# Mutating a nanobody against a LysR family transcriptional regulator

The target is a LysR family transcriptional regulator from Gammaproteobacteria, possibly a single domain of it.

Target sequence: MRDDLNAIPVFVTVVESGNFASAAAILHVTRSAVGKTIARLEARLGVALFQRTTRRQLLTEEGEQFYLQCREALERIREAEETLPARQR

Starting nanobody (both chains are numbered sequentially): QVQLQESGGGLVQAGGSLRLSCATSTHLSNFLNVAWFRQAPGKEREFVAVLLWAADNTDYANSVKNRFTISRDNAKNTVYLQMNSLKPEDTAVYYCAARSRLGDGYSPEDFDNWGQGTQVTVSS

All structures and outcomes here were predicted by computation, not measured.

## Trial 1: R99I

R99, in the nanobody's CDR3, only grazed the target's S17 and G18. With isoleucine there, the design was predicted to bind far worse than the start, which remained the running best. No reliable complex emerged. Such light contacts do not explain the loss, but the arginine may have supported the shape of CDR3.

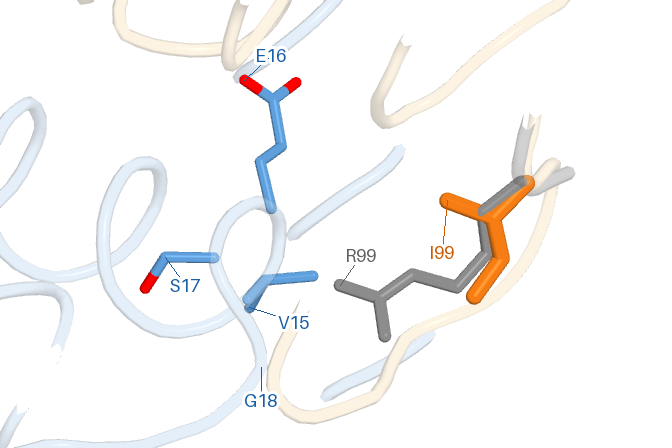
R99I laid onto the earlier pose near target E16, S17 and G18, with the old side chain gray, the new one orange and target residues blue. These views use one predicted model apiece and draw its polar contacts as dashes; the text follows the consensus of the predictions, so the two can differ.

## Trial 2: R99G

This mutation removed the same arginine side chain from beside target S17 and G18. The result was a large predicted loss, again without a dependable pose. Neither a branched hydrocarbon nor a flexible glycine could stand in, suggesting that arginine's length or charge mattered.

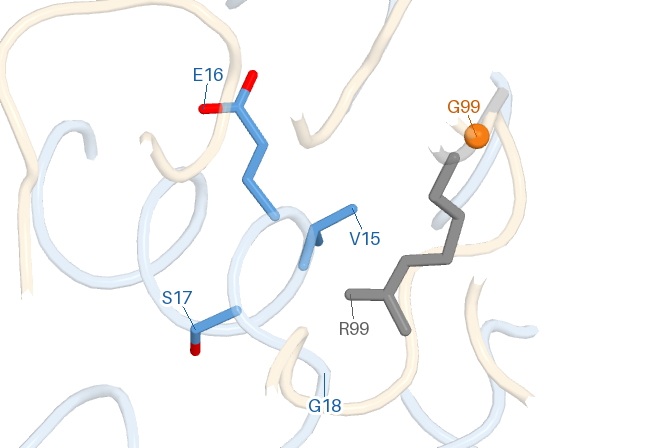
R99G laid onto the earlier pose near target E16, S17 and G18.

## Trial 3: L52I

L52, in CDR2, rested against T13, E16 and S17 along a target helix. Its isomer isoleucine was predicted to bind far worse, and the nanobody could not be placed with confidence. Isoleucine branches closer to the backbone, so this site probably depended on shape as well as hydrophobicity.

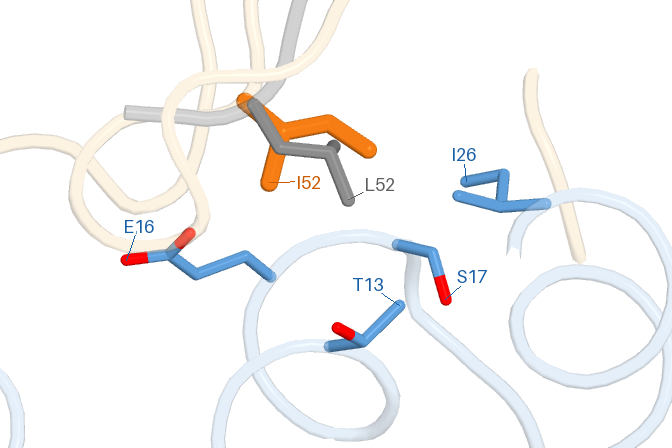
L52I with target T13, E16, S17 and I26.

## Trial 4: A54D

In CDR2, A54 lay against target R71 and hydrogen-bonded through its backbone to target E16. Aspartate brought a large predicted loss and left the binding mode unresolved. Although R71 might seem a welcoming partner, the new negative charge was probably repelled by E16.

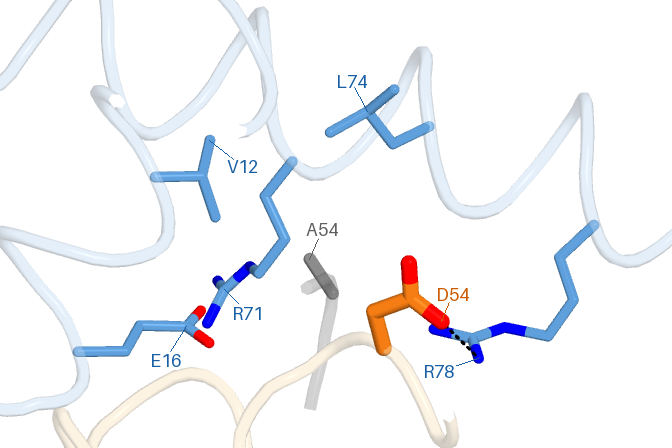
A54D with target V12, E16, R71 and R78.

## Trial 5: D59V

D59 of CDR2 leaned on the target's I26. The valine variant was predicted to bind worse and was dropped. V59 still met I26, but contacts shifted elsewhere: the nanobody's D56 and L102 reached target R78 and V15, while its L52, D104 and Y106 lost target T13, R56 and S22, respectively. A locally sensible hydrophobic match may have disturbed the overall fit.

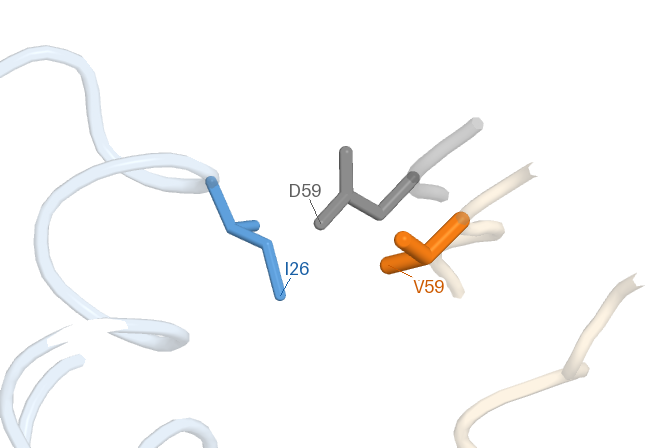
D59V beside target I26.

## Trial 6: L102Y

L102, in CDR3, touched the target's L59 and E64. Tyrosine gave a predicted gain, and this design became the running best. Y102 nestled among target V15, G18, F50, Q57, L58 and L59, and hydrogen-bonded to the backbones of G18 and Q57. Its ring likely filled this loop-lined site more fully, while its hydroxyl offered bonding that leucine's side chain could not.

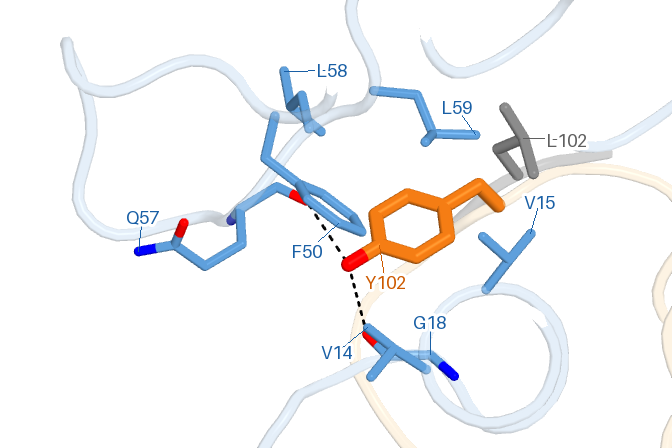
L102Y among target V15, G18, F50, Q57, L58 and L59.

## Trial 7: N33T

N33, in CDR1, hydrogen-bonded to the backbone of target E16. With threonine, the design was predicted to bind far worse than the running best. No trustworthy pose was found, so the cause was unclear, though the shorter side chain may have served less well in this particular background.

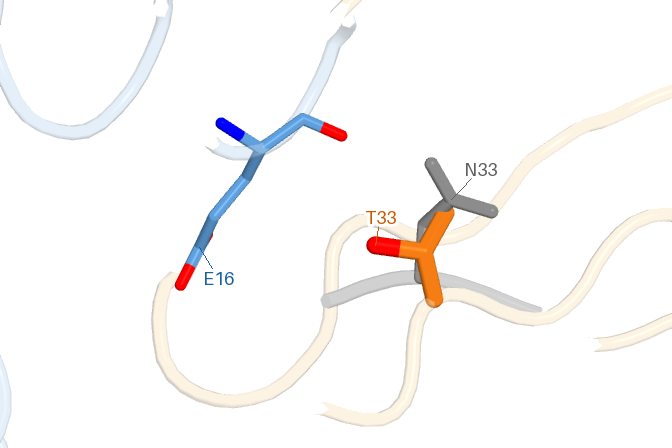
N33T laid onto the earlier pose beside target E16.

## Trial 8: A54H

In the running best, the nanobody's A54 touched target R71 and made backbone hydrogen bonds to target E16 and R78. Histidine left predicted binding about the same and was not kept. H54 retained the E16 bond and reached target V12 and L74, but the nanobody's W53 lost target E75 and its A55 lost contact with T13. The position evidently had room for a ring, with new contacts perhaps just offsetting lost ones.

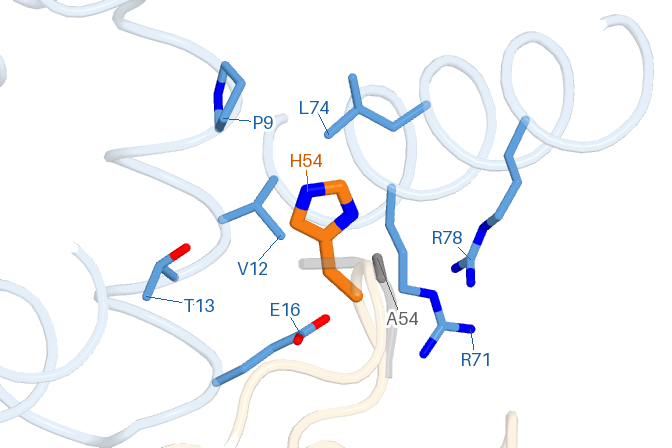
A54H with target V12, E16, R71, L74 and R78.

## Trial 9: G103A

G103, in CDR3, brushed the target's G18, N19 and R56. Adding a methyl group caused a large predicted loss. A103 skimmed only G18, and among other shifts, the nanobody's Y102 and Y106 lost their packing against target Q57 and S22. Glycine probably allowed a backbone shape or close approach that seated these tyrosines.

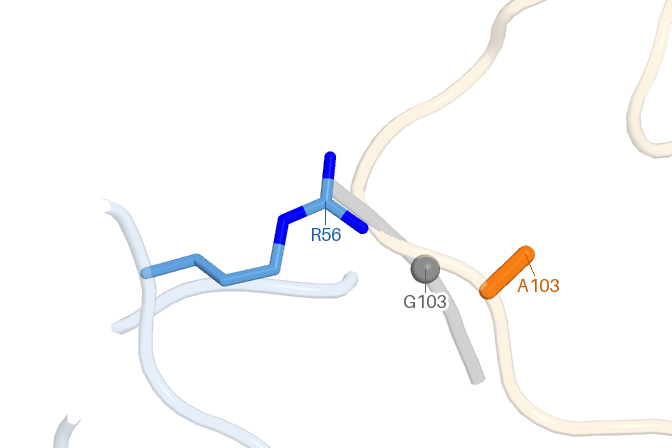
G103A near target R56.

## Trial 10: A54N

Asparagine next replaced the CDR2 alanine that sat by target E16, R71 and R78. It was predicted to bind worse. N54 added side-chain hydrogen bonds to target E16 and Y67, but the backbone bond to R78 vanished, and the nanobody's W53 and Y106 lost target E75 and S22. The new bonds may not have repaid the cost of burying a polar amide.

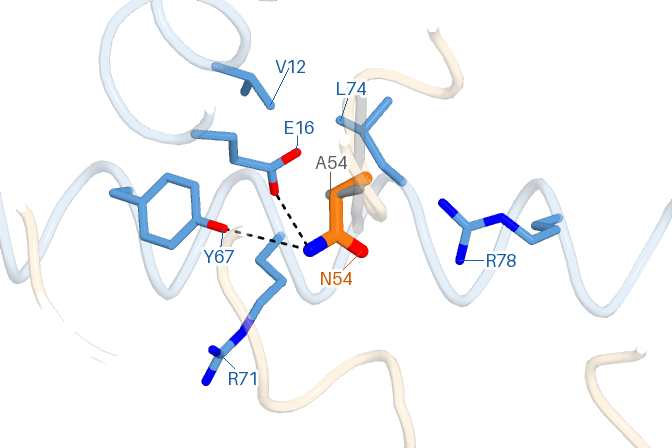
A54N with target E16, Y67, R71 and R78.

## Trial 11: Y102D

The nanobody's Y102 occupied the site between target V15 and the loop residues F50 and Q57 to L59. Aspartate produced a large predicted loss, with no credible complex. A short, charged side chain was likely a poor fit for a site that had favored leucine, and tyrosine still more.

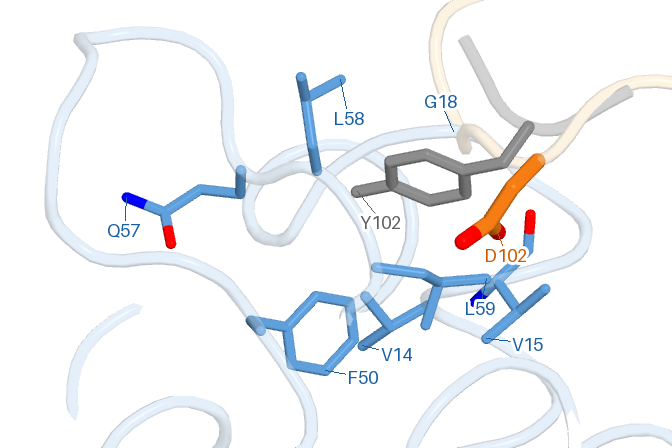
Y102D laid onto the earlier pose among target V15, G18, F50, Q57, L58 and L59.

## Trial 12: N57L

N57, in CDR2, sat against the target's I26. Leucine was predicted to bind better, making L102Y/N57L the running best. L57 met the same partner, so the gain probably came from better chemistry: a hydrocarbon of similar size could cover I26 without taking an amide away from water.

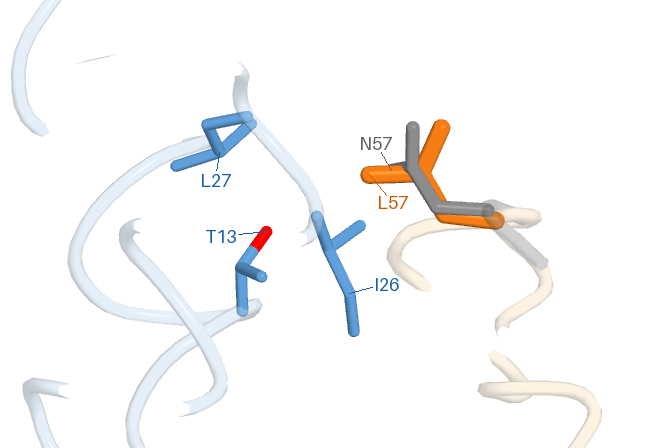
N57L with target T13, I26 and L27.

## Trial 13: N33L

This trial put leucine in place of the CDR1 asparagine bonded to target E16's backbone. A predicted loss followed. L33 barely reached E16, and although the nanobody's R99 picked up a bond to that backbone, its W53 lost packing against target E75. Leucine's inability to hydrogen-bond through its side chain likely contributed.

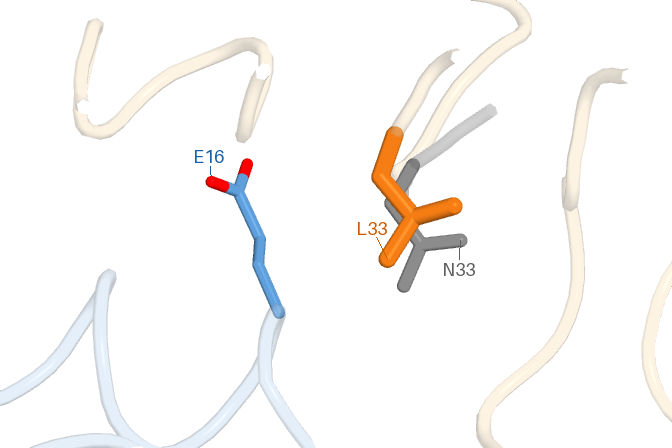
N33L beside target E16.

## Trial 14: D56L

In the running best, D56 of CDR2 formed a salt bridge with target R78. The leucine variant was predicted to bind worse. L56 still lay against R78, and the nanobody's L32 gained target V15, but these nonpolar contacts apparently could not replace the charge pair.

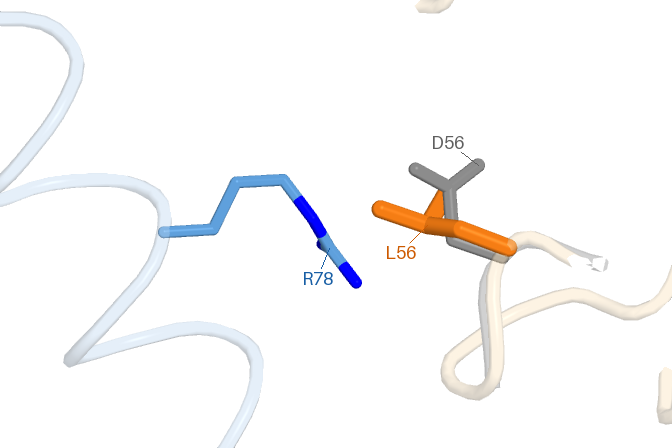
D56L beside target R78.

## Trial 15: N33Q

Glutamine lengthened the nanobody's N33, the partner of target E16's backbone, by one carbon. The outcome was a predicted loss. Q33 kept the bond and the nanobody's D104 gained target G18, but its W53, Y102 and Y106 lost packing against target E75, F50 and S17, respectively. Accommodating the longer side chain may have nudged the other loops out of place.

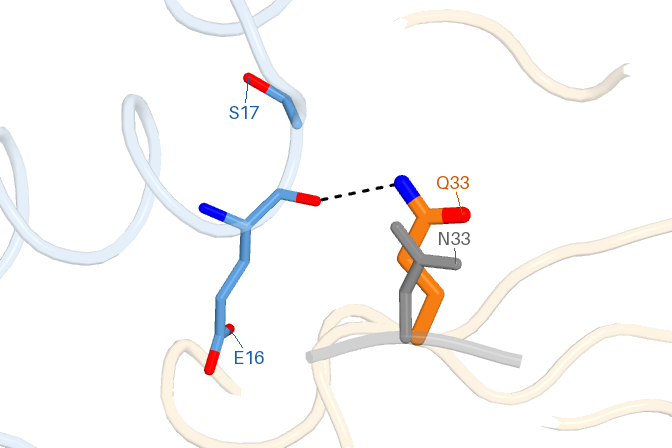
N33Q with target E16 and S17.

## Trial 16: W53I

W53, in CDR2, lay across target R71 and E75, hydrogen-bonding to E75 and, through its backbone, to target E16. Isoleucine delivered a predicted gain, and L102Y/N57L/W53I became the running best. I53 kept only the E16 bond, and the nanobody's Y102 lost its contacts with target G18 and F50. The contacts do not explain this gain, though a bulky ring may have sat awkwardly on that charged helix surface.

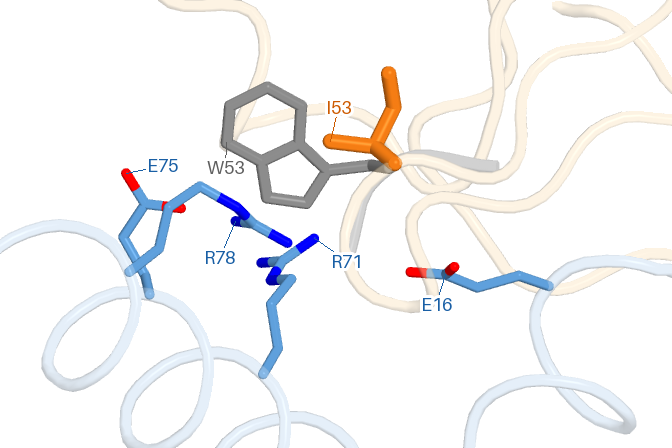
W53I with target E16, R71, E75 and R78.

## Trial 17: L32I

L32, in CDR1, contacted the target's E16 and Y67. Predicted binding was essentially unchanged with isoleucine, so leucine stayed. I32 touched the same residues, suggesting that this site was less particular about branching than nanobody position 52.

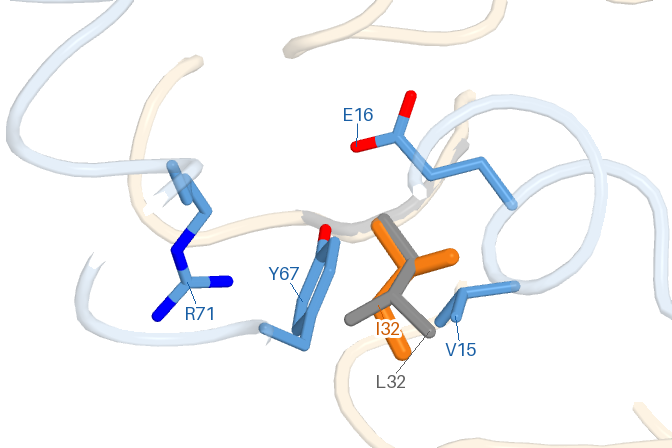
L32I with target V15, E16, Y67 and R71.

## Trial 18: N33T

Threonine was tried again at the CDR1 position bonded to target E16's backbone, now with L57 and I53 in the nanobody. This time predicted binding held about level, and the mutation was not adopted. T33 kept the bond, while the nanobody's R99 bonded to the same backbone and its Y102 regained target G18. The contrast with trial 7 suggested that tolerance depended on the rest of the design, though neither intervening mutation could be credited alone.

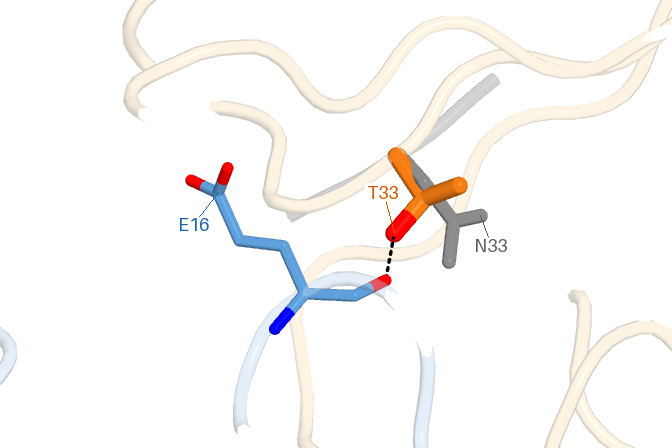
N33T beside target E16.

## Trial 19: G105V

G105, in CDR3, lightly touched target S17, G18 and N19. Valine made no appreciable predicted difference and was not carried forward. V105 had no consistent target contact, and the nanobody's Y106 lost target S17. Unlike position 103, this position seemed to have room for a side chain.

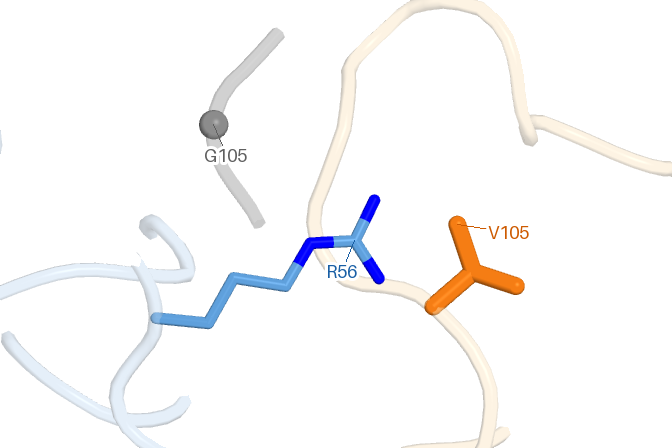
G105V near target R56, with the old binder laid onto the new pose.

## The final design

The best design overall was W53I/N57L/L102Y. It was predicted to bind far better than the start, with a confidently modelled interface.

Final sequence: QVQLQESGGGLVQAGGSLRLSCATSTHLSNFLNVAWFRQAPGKEREFVAVLLIAADLTDYANSVKNRFTISRDNAKNTVYLQMNSLKPEDTAVYYCAARSRYGDGYSPEDFDNWGQGTQVTVSS

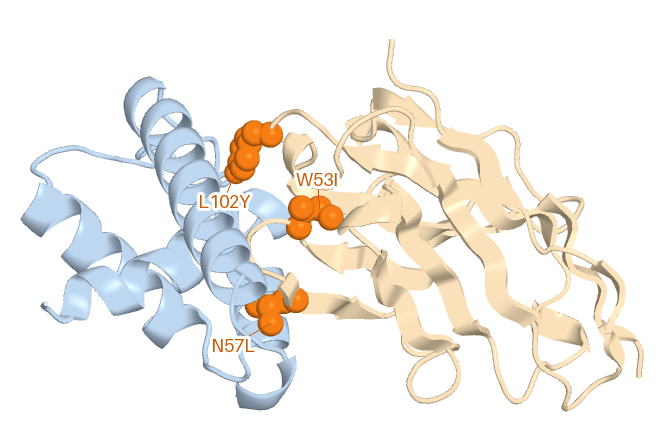
The final complex, with the target pale blue, the nanobody pale orange and the side chains that differ from the start as orange spheres.

## What this target wants from a binder

The predictions favored an interface centered on target E16, held by backbone hydrogen bonds from nanobody residues 53 to 55 and by a bond from N33. Around it, they favored leucine at nanobody position 52 against the target helix, isoleucine over tryptophan at 53, and leucine at 57 against target T13 and I26. In CDR3, they favored tyrosine at 102, reaching target V15 and the Q57 to L59 loop, with glycine at 103 and arginine at 99.

Nanobody position 32 accepted leucine or isoleucine, 54 alanine or histidine, and 105 glycine or valine. Position 33 did best with a short hydrogen-bonding side chain, although threonine was tolerated in only one background.

The predictions argued against aspartate at nanobody positions 54 and 102, asparagine at 54, leucine or glutamine at 33, and the hydrophobic replacements tried for D56 and D59. Extra contacts alone were a poor guide, and even conservative mutations such as L52I and G103A carried large predicted losses.